A binder for capsular synthesis regulator component B, a bacterial protein, faces a chemically mixed site. Short helices and loops set aromatic and aliphatic side chains beside charged groups and exposed backbone, and one nanobody surface has to accommodate them all. Every structure and binding outcome here was predicted by computer, and none was measured.

Target sequence: MNINDQHGTITDSVPVYEKKNRTAIIMEPCPITALGINNRLVESCGYRRDGIQQAGSLAELRLALAKYQPQLLIMELCGKSESVLDGLRLIAEVQAGSPHTALLVCTALDEPRVLRQLIASGIRGLMLKQEPAIALVHCVQQVLTGKRSFSHRIRQRHLHDAAASKPLTARELDVLTQLFSGKSVTNVALTLCRDIRTVSTHKRNAMLKLGFRNDGELYLQGKWMAMNGPSFVR

Starting nanobody: QLQLVESGGGLVQAGGSLRLSCTASGSTRDMGWFRQGPGKEREFVAVIGGSGSWTYYVDSVKGRFTISRDNAKNTLYLQMNSLKSEDTAVYYCAADSSGRNSKVYWGKGTRVTVSS

Predicted starting complex, target first:
């Protein structure tokens, strides 16, 4: 908005929001929610419908990212056949391979360990789906100006130290995913074509970053991150 | 302080079966079985969700072991079929307690010996 305007007569100094060819991808497995996000981008964020691509899963998102270089990516953490760890892995890939894409996570998952990891990963925006639609518009506007935007509900989680934390690396996420599929460290090393000692180091580092002191905590308190599907999403 | 007591261990011939039980002194969330063989680190065997709606197994026991729970009795089970000598270990029950704490509690273990 510009005011001064003031009472003002519109002149060539008026900001030109609607003339940009803004591009976005929305990854959201619920079609009604995806439509709602799409409509908000069009109605309130200066997007045209032909500038918005939709994906219902991380697999579809990967295909869309191979074809398009969006300015904005709004994503849930996973689709029906995918896990939270798969989502964190893709986020790490996007951050490494598409650093100019503004990544906003809009998720139903209100779980502190994962929210902490999302903040540590350096994503531009984070909000919960339970928040009002105006929170989405605000986050989008902020991330498109290059700012980080954490919604009200995220700020209330007292995760302020997470920004200084180290995120899980792509290799650590790969190791966790294989361990939670039932593989021993030896079999993870074979599957990932890595030395066993390197895999053990990645496991220990991942456990430290997630706050797990032993395998009991890892498997009892962490394994759900590898479970398929949005049972955490209603 | 949550307490966990395992039972049902013993000596069994290869190919045989055993059923382990673990009774908790109070409400639990997710629970699991871990084992420690001679000279080895404790390893994951199986986990079951608090409601029992999902289970997860290490590959070496898939199809042979079944984890289950009876929440009315605060009891966790491990049905072990087609036992192999490499299944010889002390089996430990572990539970995440109910509430907001993040502590995992452990039992003292029950010994399983599989003879060839």
């Amino acid at each position: 908005m510009n005011i001064n305007d003031q009472h003002g007569t519109i002149t060539d100094s008026v900001p030109v929001y609607e003339k940009k060819n803004r591009t976005a991808i929305i990854m959201e497995p619920c079609p009604i929610t995806a439509l709602g996000i799409n409509n908000r981008l069009v109605e309130s964020c200066g997007y045209r419908r032909d500038g918005i691509q939709q994906a219902g899963s991380l697999a579809e998102l990967r295909l869309a990212l191979a074809k398009y270089q969006p300015q904005l990516l709004i994503m849930e953490l996973c689709g029906k056949s995918e896990s939270v760890l798969d989502g964190l892995r893709l986020i790490a890939e996007v951050q490494a391979g598409s650093p100019h894409t503004a990544l906003l996570v809009c998720t139903a998952l209100d779980e502190p360990r994962v929210l902490r990891q999302l903040i540590a990963s350096g994503i531009r925006g984070l909000m919960l789906k339970q928040e009002p639609a105006i929170a989405l518009v605000h986050c989008v506007q902020q991330v498109l100006t290059g700012k980080r935007s954490f919604s009200h509900r995220i700020r209330q989680r007292h995760l302020h130290d997470a920004a200084a934390s180290k995120p899980l690396t792509a290799r650590e996420l790969d190791v966790l995913t294989q361990l939670f599929s039932g593989k021993s460290v030896t079999n993870v090393a074979l599957t990932l074509c890595r030395d066993i000692r390197t895999v053990s180091t990645h496991k220990r580092n991942a456990m430290l970053k997630l706050g797990f002191r032993n395998d009991g905590e890892l498997y009892l308190q962490g394994k759900w991150m590898a479970m398929n599907g949005p049972s955490f999403v209603r | 302080q949550l307490q966990l007591v395992e039972s049902g261990g013993g000596l069994v011939q290869a190919g045989g079966s055993l059923r382990l039980s673990c009774t908790a002194s109070g409400s639990t969330r997710d629970m699991g079985w871990f084992r420690q063989g001679p000279g080895k680190e404790r390893e994951f065997v199986a986990v079951i969700g608090g409601s029992g709606s999902w289970t997860y197994y290490v590959d070496s026991v898939k199809g042979r072991f079944t984890i289950s729970r009876d929440n009315a009795k605060n009891t966790l089970y491990l049905q072990m079929n087609s036992l192999k000598s490499e299944d010889t270990a002390v089996y430990y029950c572990a539970a995440d307690s109910s509430g907001r704490n993040s502590k995992v509690y452990w039992g003292k273990g029950t010994r399983v010996t599989v003879s060839s």

Residues are numbered sequentially along each chain, not by an antibody scheme. Each step mutated the incumbent, the best design up to that point, and was compared with it.

## Step 1: V47W

The binder's framework residue Val47 rested against the target's helical Tyr219 and Leu220. I'd call V47W a heavy loser for predicted binding. The tryptophan could not be placed reliably, so there were no new contacts to interpret. Its large ring system probably did not fit the space that valine occupied.

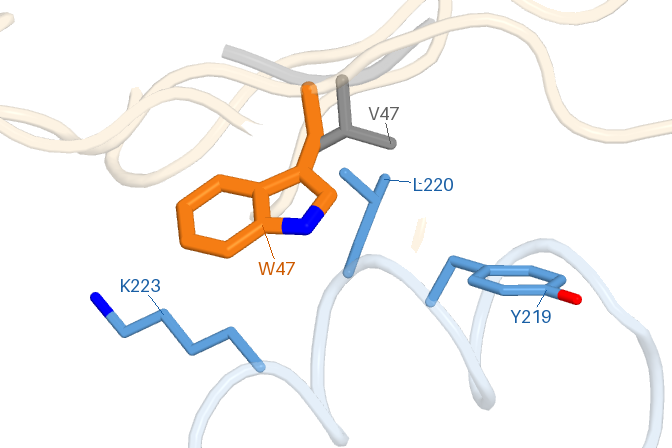
V47W beside target Tyr219, Leu220 and Lys223, with the old side chain gray, the new one orange and target residues blue. Here and below, any dashes link polar atoms that lie close in one sampled model; the text follows the consensus of the predictions, so the two can differ.

## Step 2: A94V

Binder Ala94 only grazed the target's Leu220. A94V appeared to improve predicted binding, and the variant became the incumbent.

Valine sat against Leu220, suggesting that its extra methyl groups filled a nonpolar gap. Elsewhere, binder Trp54 and Tyr56 reached target Ala226, while binder Val47 lost Leu220 and Asp96 lost its hydrogen bond to target Gln221.

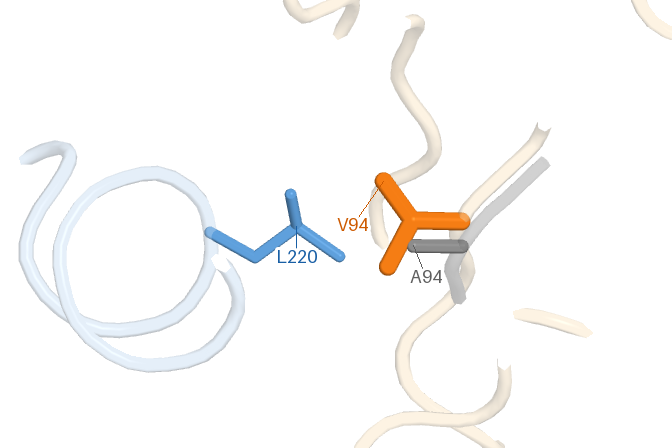
A94V beside target Leu220.

## Step 3: V104I

Binder Val104 lay against the target's Gly216 and Glu217. Basically, V104I pushed predicted binding nowhere, and it was not kept. The longer isoleucine also reached target Leu220, but losses elsewhere, including the backbone hydrogen bond from binder Ser102 to target Gln221, may have offset that gain.

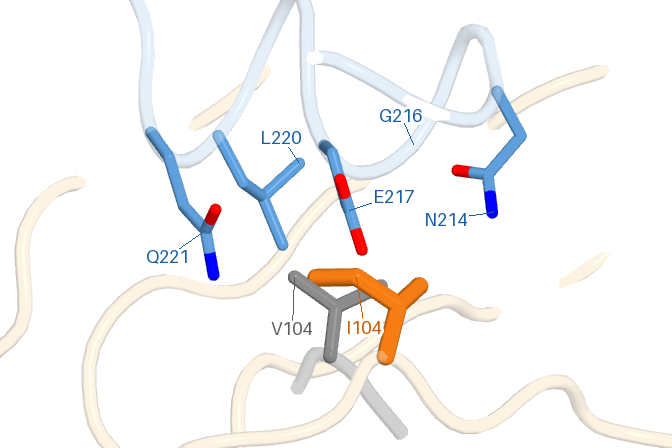
V104I among target Gly216, Glu217, Leu220 and Gln221.

## Step 4: D96H

In the incumbent, binder Asp96 leaned on target Leu220. If D96H was introduced, binding was expected to weaken sharply. Histidine lay against target Gln221 instead. A bulkier ring or the loss of negative charge could have been responsible, but this small shift in contacts did not explain so large a drop.

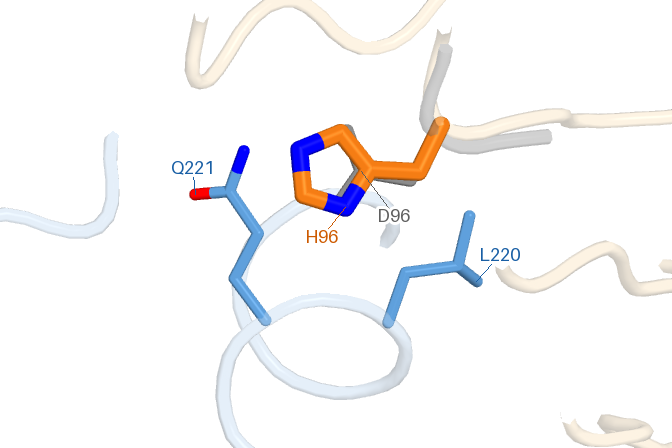
D96H beside target Leu220 and Gln221.

## Step 5: A95S

Binder Ala95 made only glancing contact with target Leu220. Predicted binding strength for the A95S variant seemed level with that of the incumbent, which stayed. Serine was just as marginal at the interface, so its hydroxyl probably had little to offer the target.

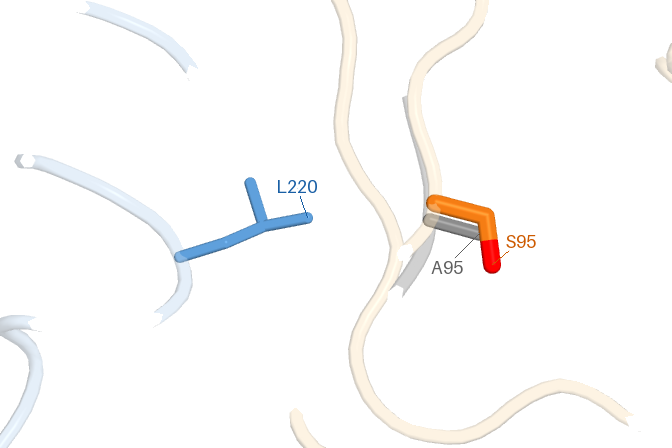
A95S near target Leu220.

## Step 6: D30Q and V47Y

Binder Asp30 formed a salt bridge with target Lys223, and binder Val47 touched target Tyr219. On the predictions, I'd call D30Q with V47Y a loser by a wide margin.

Gln30 traded the salt bridge for a hydrogen bond to the backbone of target Leu220, while Tyr47 met Leu220 and Lys223. Binder Trp54 came away from target Lys223, Ala226 and Met227. Crowding by a large ring at position 47 would fit step 1, though neither mutation was tested alone.

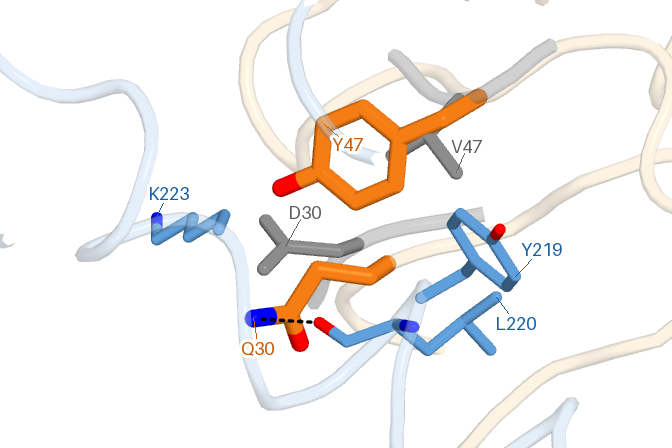
D30Q and V47Y around target Tyr219, Leu220 and Lys223.

## Step 7: A95V

A95V enlarged the binder alanine that just brushed target Leu220. It appeared to have no real effect on modelled binding and was set aside. Valine still scarcely reached the leucine. Neighbouring side chains on a beta strand point in opposite directions, which may be why the same substitution helped at position 94 and did little here.

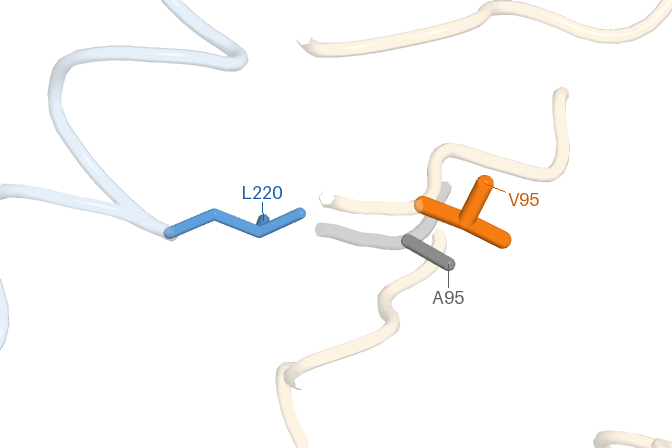
A95V near target Leu220.

## Step 8: W54E

Binder Trp54 covered the target's Lys223, Ala226 and Met227. Basically, W54E left computed binding where it was, and tryptophan stayed. Glutamate formed a salt bridge with Lys223 and touched target Pro230. The charge pair plausibly compensated for the lost nonpolar packing, letting very different side chains serve about equally well.

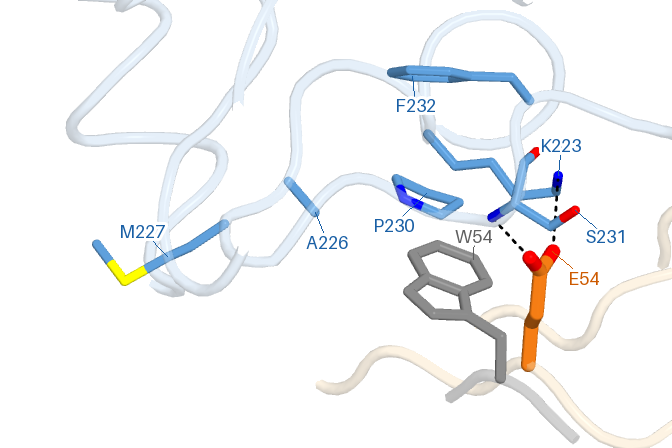
W54E with target Lys223, Ala226, Met227 and Pro230.

## Step 9: G49S and V94L

Binder Gly49 had no consistent partner on the target, while Val94 pressed against target Leu220. If G49S and V94L were introduced together, binding was predicted to improve, and both passed into the new incumbent.

Leu94 spanned target Gly216 and Leu220, whereas Ser49 only skimmed target Lys223. Binder Val47 regained Leu220 and Asp96 regained its hydrogen bond to target Gln221, although binder Ser102 and Trp106 lost contacts. Fuller nonpolar packing by leucine would continue the trend of step 2, but the credit could not be divided between the mutations.

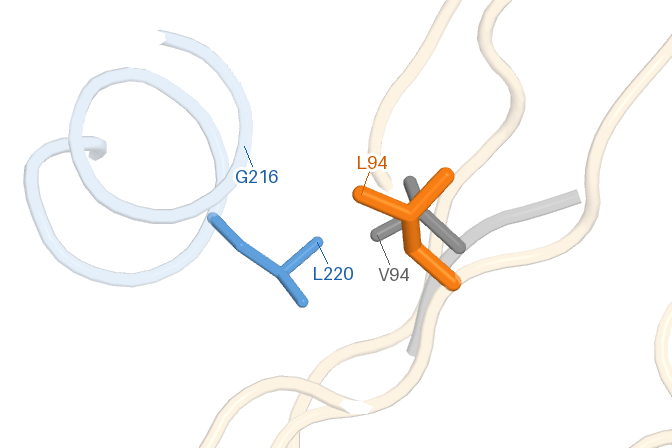
V94L beside target Gly216 and Leu220.

## Step 10: Y56F

Binder Tyr56 hydrogen-bonded to the backbone of target Leu179, Phe180 and Gly182, and lay against Phe180 and Ala226. Predicted binding strength for the Y56F variant seemed higher than for the incumbent, which it replaced.

Phenylalanine gave up those hydrogen bonds, kept the packing and added target Ser181, Gly182 and Tyr219. Without the hydroxyl, the ring probably settled more snugly. A buried hydroxyl must also shed its water, a cost that hydrogen bonds do not always repay.

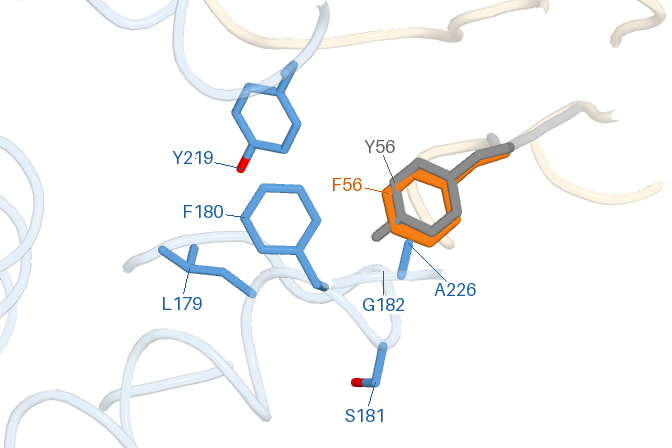
Y56F among target Leu179, Phe180, Ser181, Gly182, Tyr219 and Ala226.

## Step 11: R29Q and V104S

Binder Arg29 made no lasting contact with the target, whereas Val104 by now touched target Gly216, Glu217, Leu220 and Gln221. I'd call R29Q with V104S a loser for computed binding.

Gln29 remained unengaged, Ser104 hardly reached the helix, and binder Asp96 lost its hydrogen bond to Gln221. Losing valine's packing to a small polar residue was the likelier cause, although a contribution from R29Q could not be excluded.

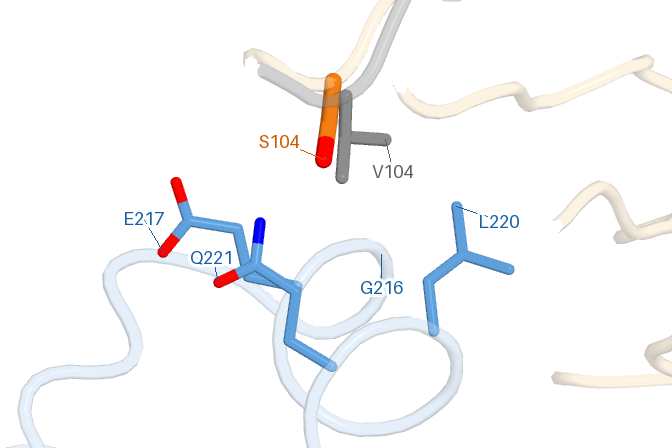
V104S facing target Gly216, Glu217, Leu220 and Gln221.

## Step 12: S102D

Binder Ser102 lightly brushed target Gln221. If S102D was introduced, binding was expected to stay about the same, so serine remained. Aspartate made a salt bridge with target Arg113 and a backbone hydrogen bond to Gln221. Charge pairs near the rim of an interface compete with water, which may explain why this one brought no clear benefit.

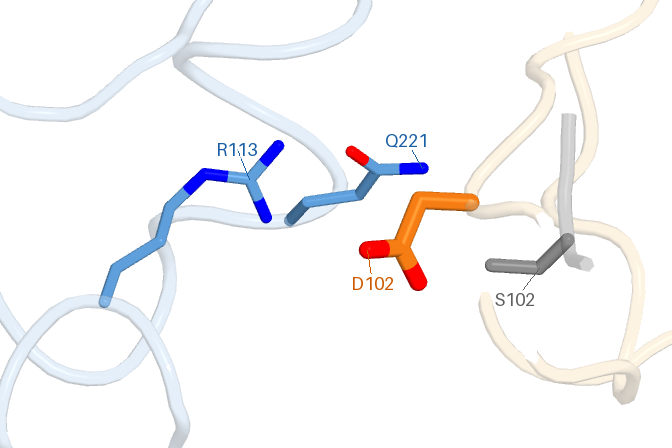
S102D with target Arg113 and Gln221.

## Step 13: D30Y and W54D

Binder Asp30 paired with the charge of target Lys223, while binder Trp54 stretched over target Lys223, Ala226, Met227 and Val233. Basically, D30Y with W54D pushed predicted binding downward.

Tyr30 lay against target Leu220 and Lys223, and Asp54 only grazed Lys223 and Ser231. Unlike the longer glutamate in step 8, this aspartate formed no salt bridge to make up for the missing ring. Losing both that packing and the Asp30 charge pair probably hurt, in unknown proportions.

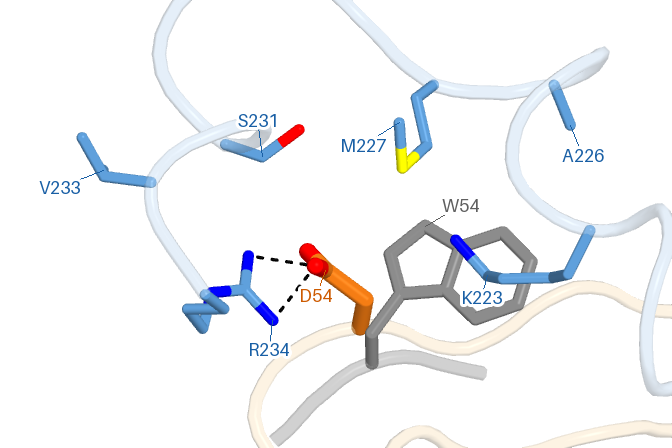
W54D near target Lys223, Ala226, Met227, Ser231 and Val233.

## Step 14: F56Y and S102A

Binder Phe56 nestled among target Phe180, Ser181, Gly182, Tyr219 and Ala226, and binder Ser102 sat at the fringe of target Gln221. If F56Y and S102A were introduced, binding was predicted to weaken.

Tyrosine recovered its hydrogen bonds to the target backbone but packed against only Phe180 and Ala226. Ala102 made a backbone hydrogen bond to Gln221. Because step 10 had isolated the opposite change at position 56, the restored hydroxyl was the likely cause.

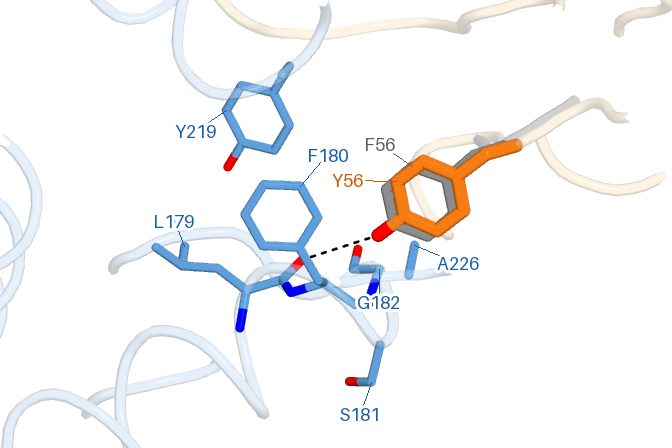
F56Y among target Leu179, Phe180, Ser181, Gly182, Tyr219 and Ala226.

## Step 15: S51T

Binder Ser51 hydrogen-bonded to the backbone of Arg234, the target's terminal residue. Modelled binding strength for the S51T variant seemed level with that of the incumbent, which was retained. Threonine lost that bonding and only just reached Arg234. Chain ends are often mobile, so bonds to this one may have been worth little.

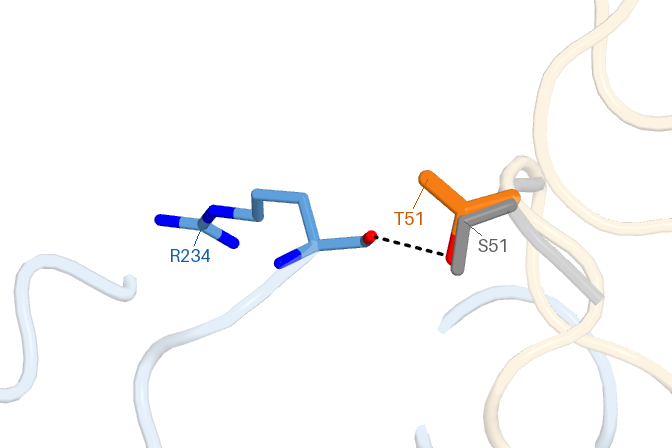
S51T beside target Arg234.

## Step 16: V104D

Binder Val104 rested on target Gly216, Glu217, Leu220 and Gln221. I'd call V104D a loser for predicted binding. Aspartate gave up the packing and put a negative charge near Glu217, and binder Asp96 lost its hydrogen bond to Gln221. Repulsion and lost nonpolar contact probably both mattered, consistent with isoleucine being tolerated here and the serine-containing variant falling behind.

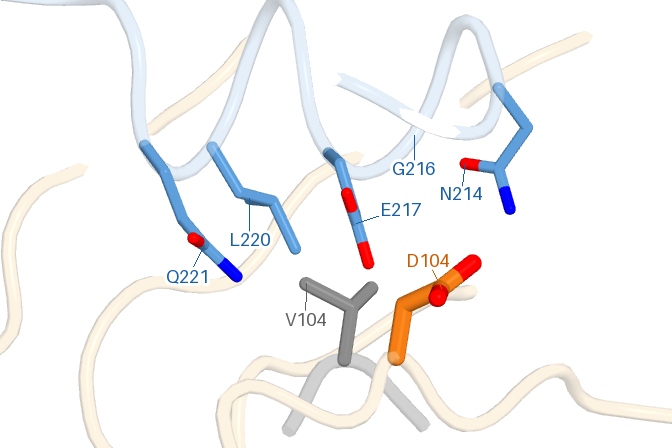
V104D facing target Gly216, Glu217, Leu220 and Gln221.

## The best design and its lessons

The incumbent from step 10 was the best overall, with predicted binding far better than that of the starting nanobody. It carried G49S, Y56F and A94L, the last reached by way of valine.

Final nanobody: QLQLVESGGGLVQAGGSLRLSCTASGSTRDMGWFRQGPGKEREFVAVISGSGSWTFYVDSVKGRFTISRDNAKNTLYLQMNSLKSEDTAVYYCLADSSGRNSKVYWGKGTRVTVSS

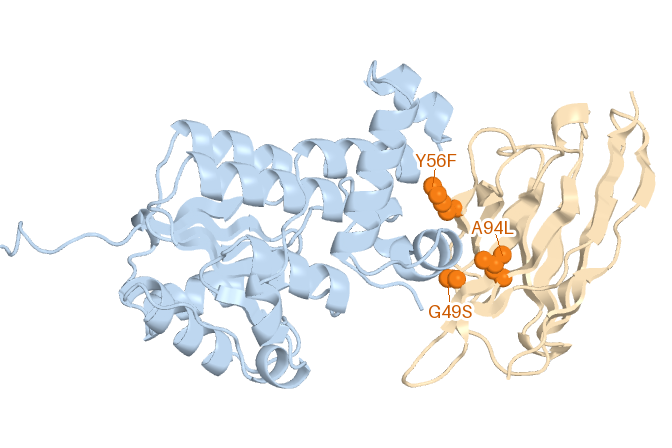
The final complex, with the target pale blue, the binder pale orange and the side chains changed by G49S, Y56F and A94L as orange spheres.

The predictions favored a well-fitted nonpolar surface against the target helix bearing Gly216, Tyr219 and Leu220. On the binder, that meant a compact valine at 47, an aliphatic side chain larger than alanine at 94, and valine or isoleucine at 104, alongside the unmutated Phe34 and Phe44. At binder position 56, facing target Phe180, they preferred phenylalanine to tyrosine.

Around that core, they favored keeping binder Asp30 opposite target Lys223 and binder Asp96 beside target Gln221, with either tryptophan or glutamate at binder position 54. The single mutations at 51, 95 and 102 made little difference. The predictions argued against tryptophan at 47, histidine at 96 and aspartate at 104. Less directly, through paired mutations, they also counted against tyrosine at 47, serine at 104 and giving up Asp30 and Trp54 together.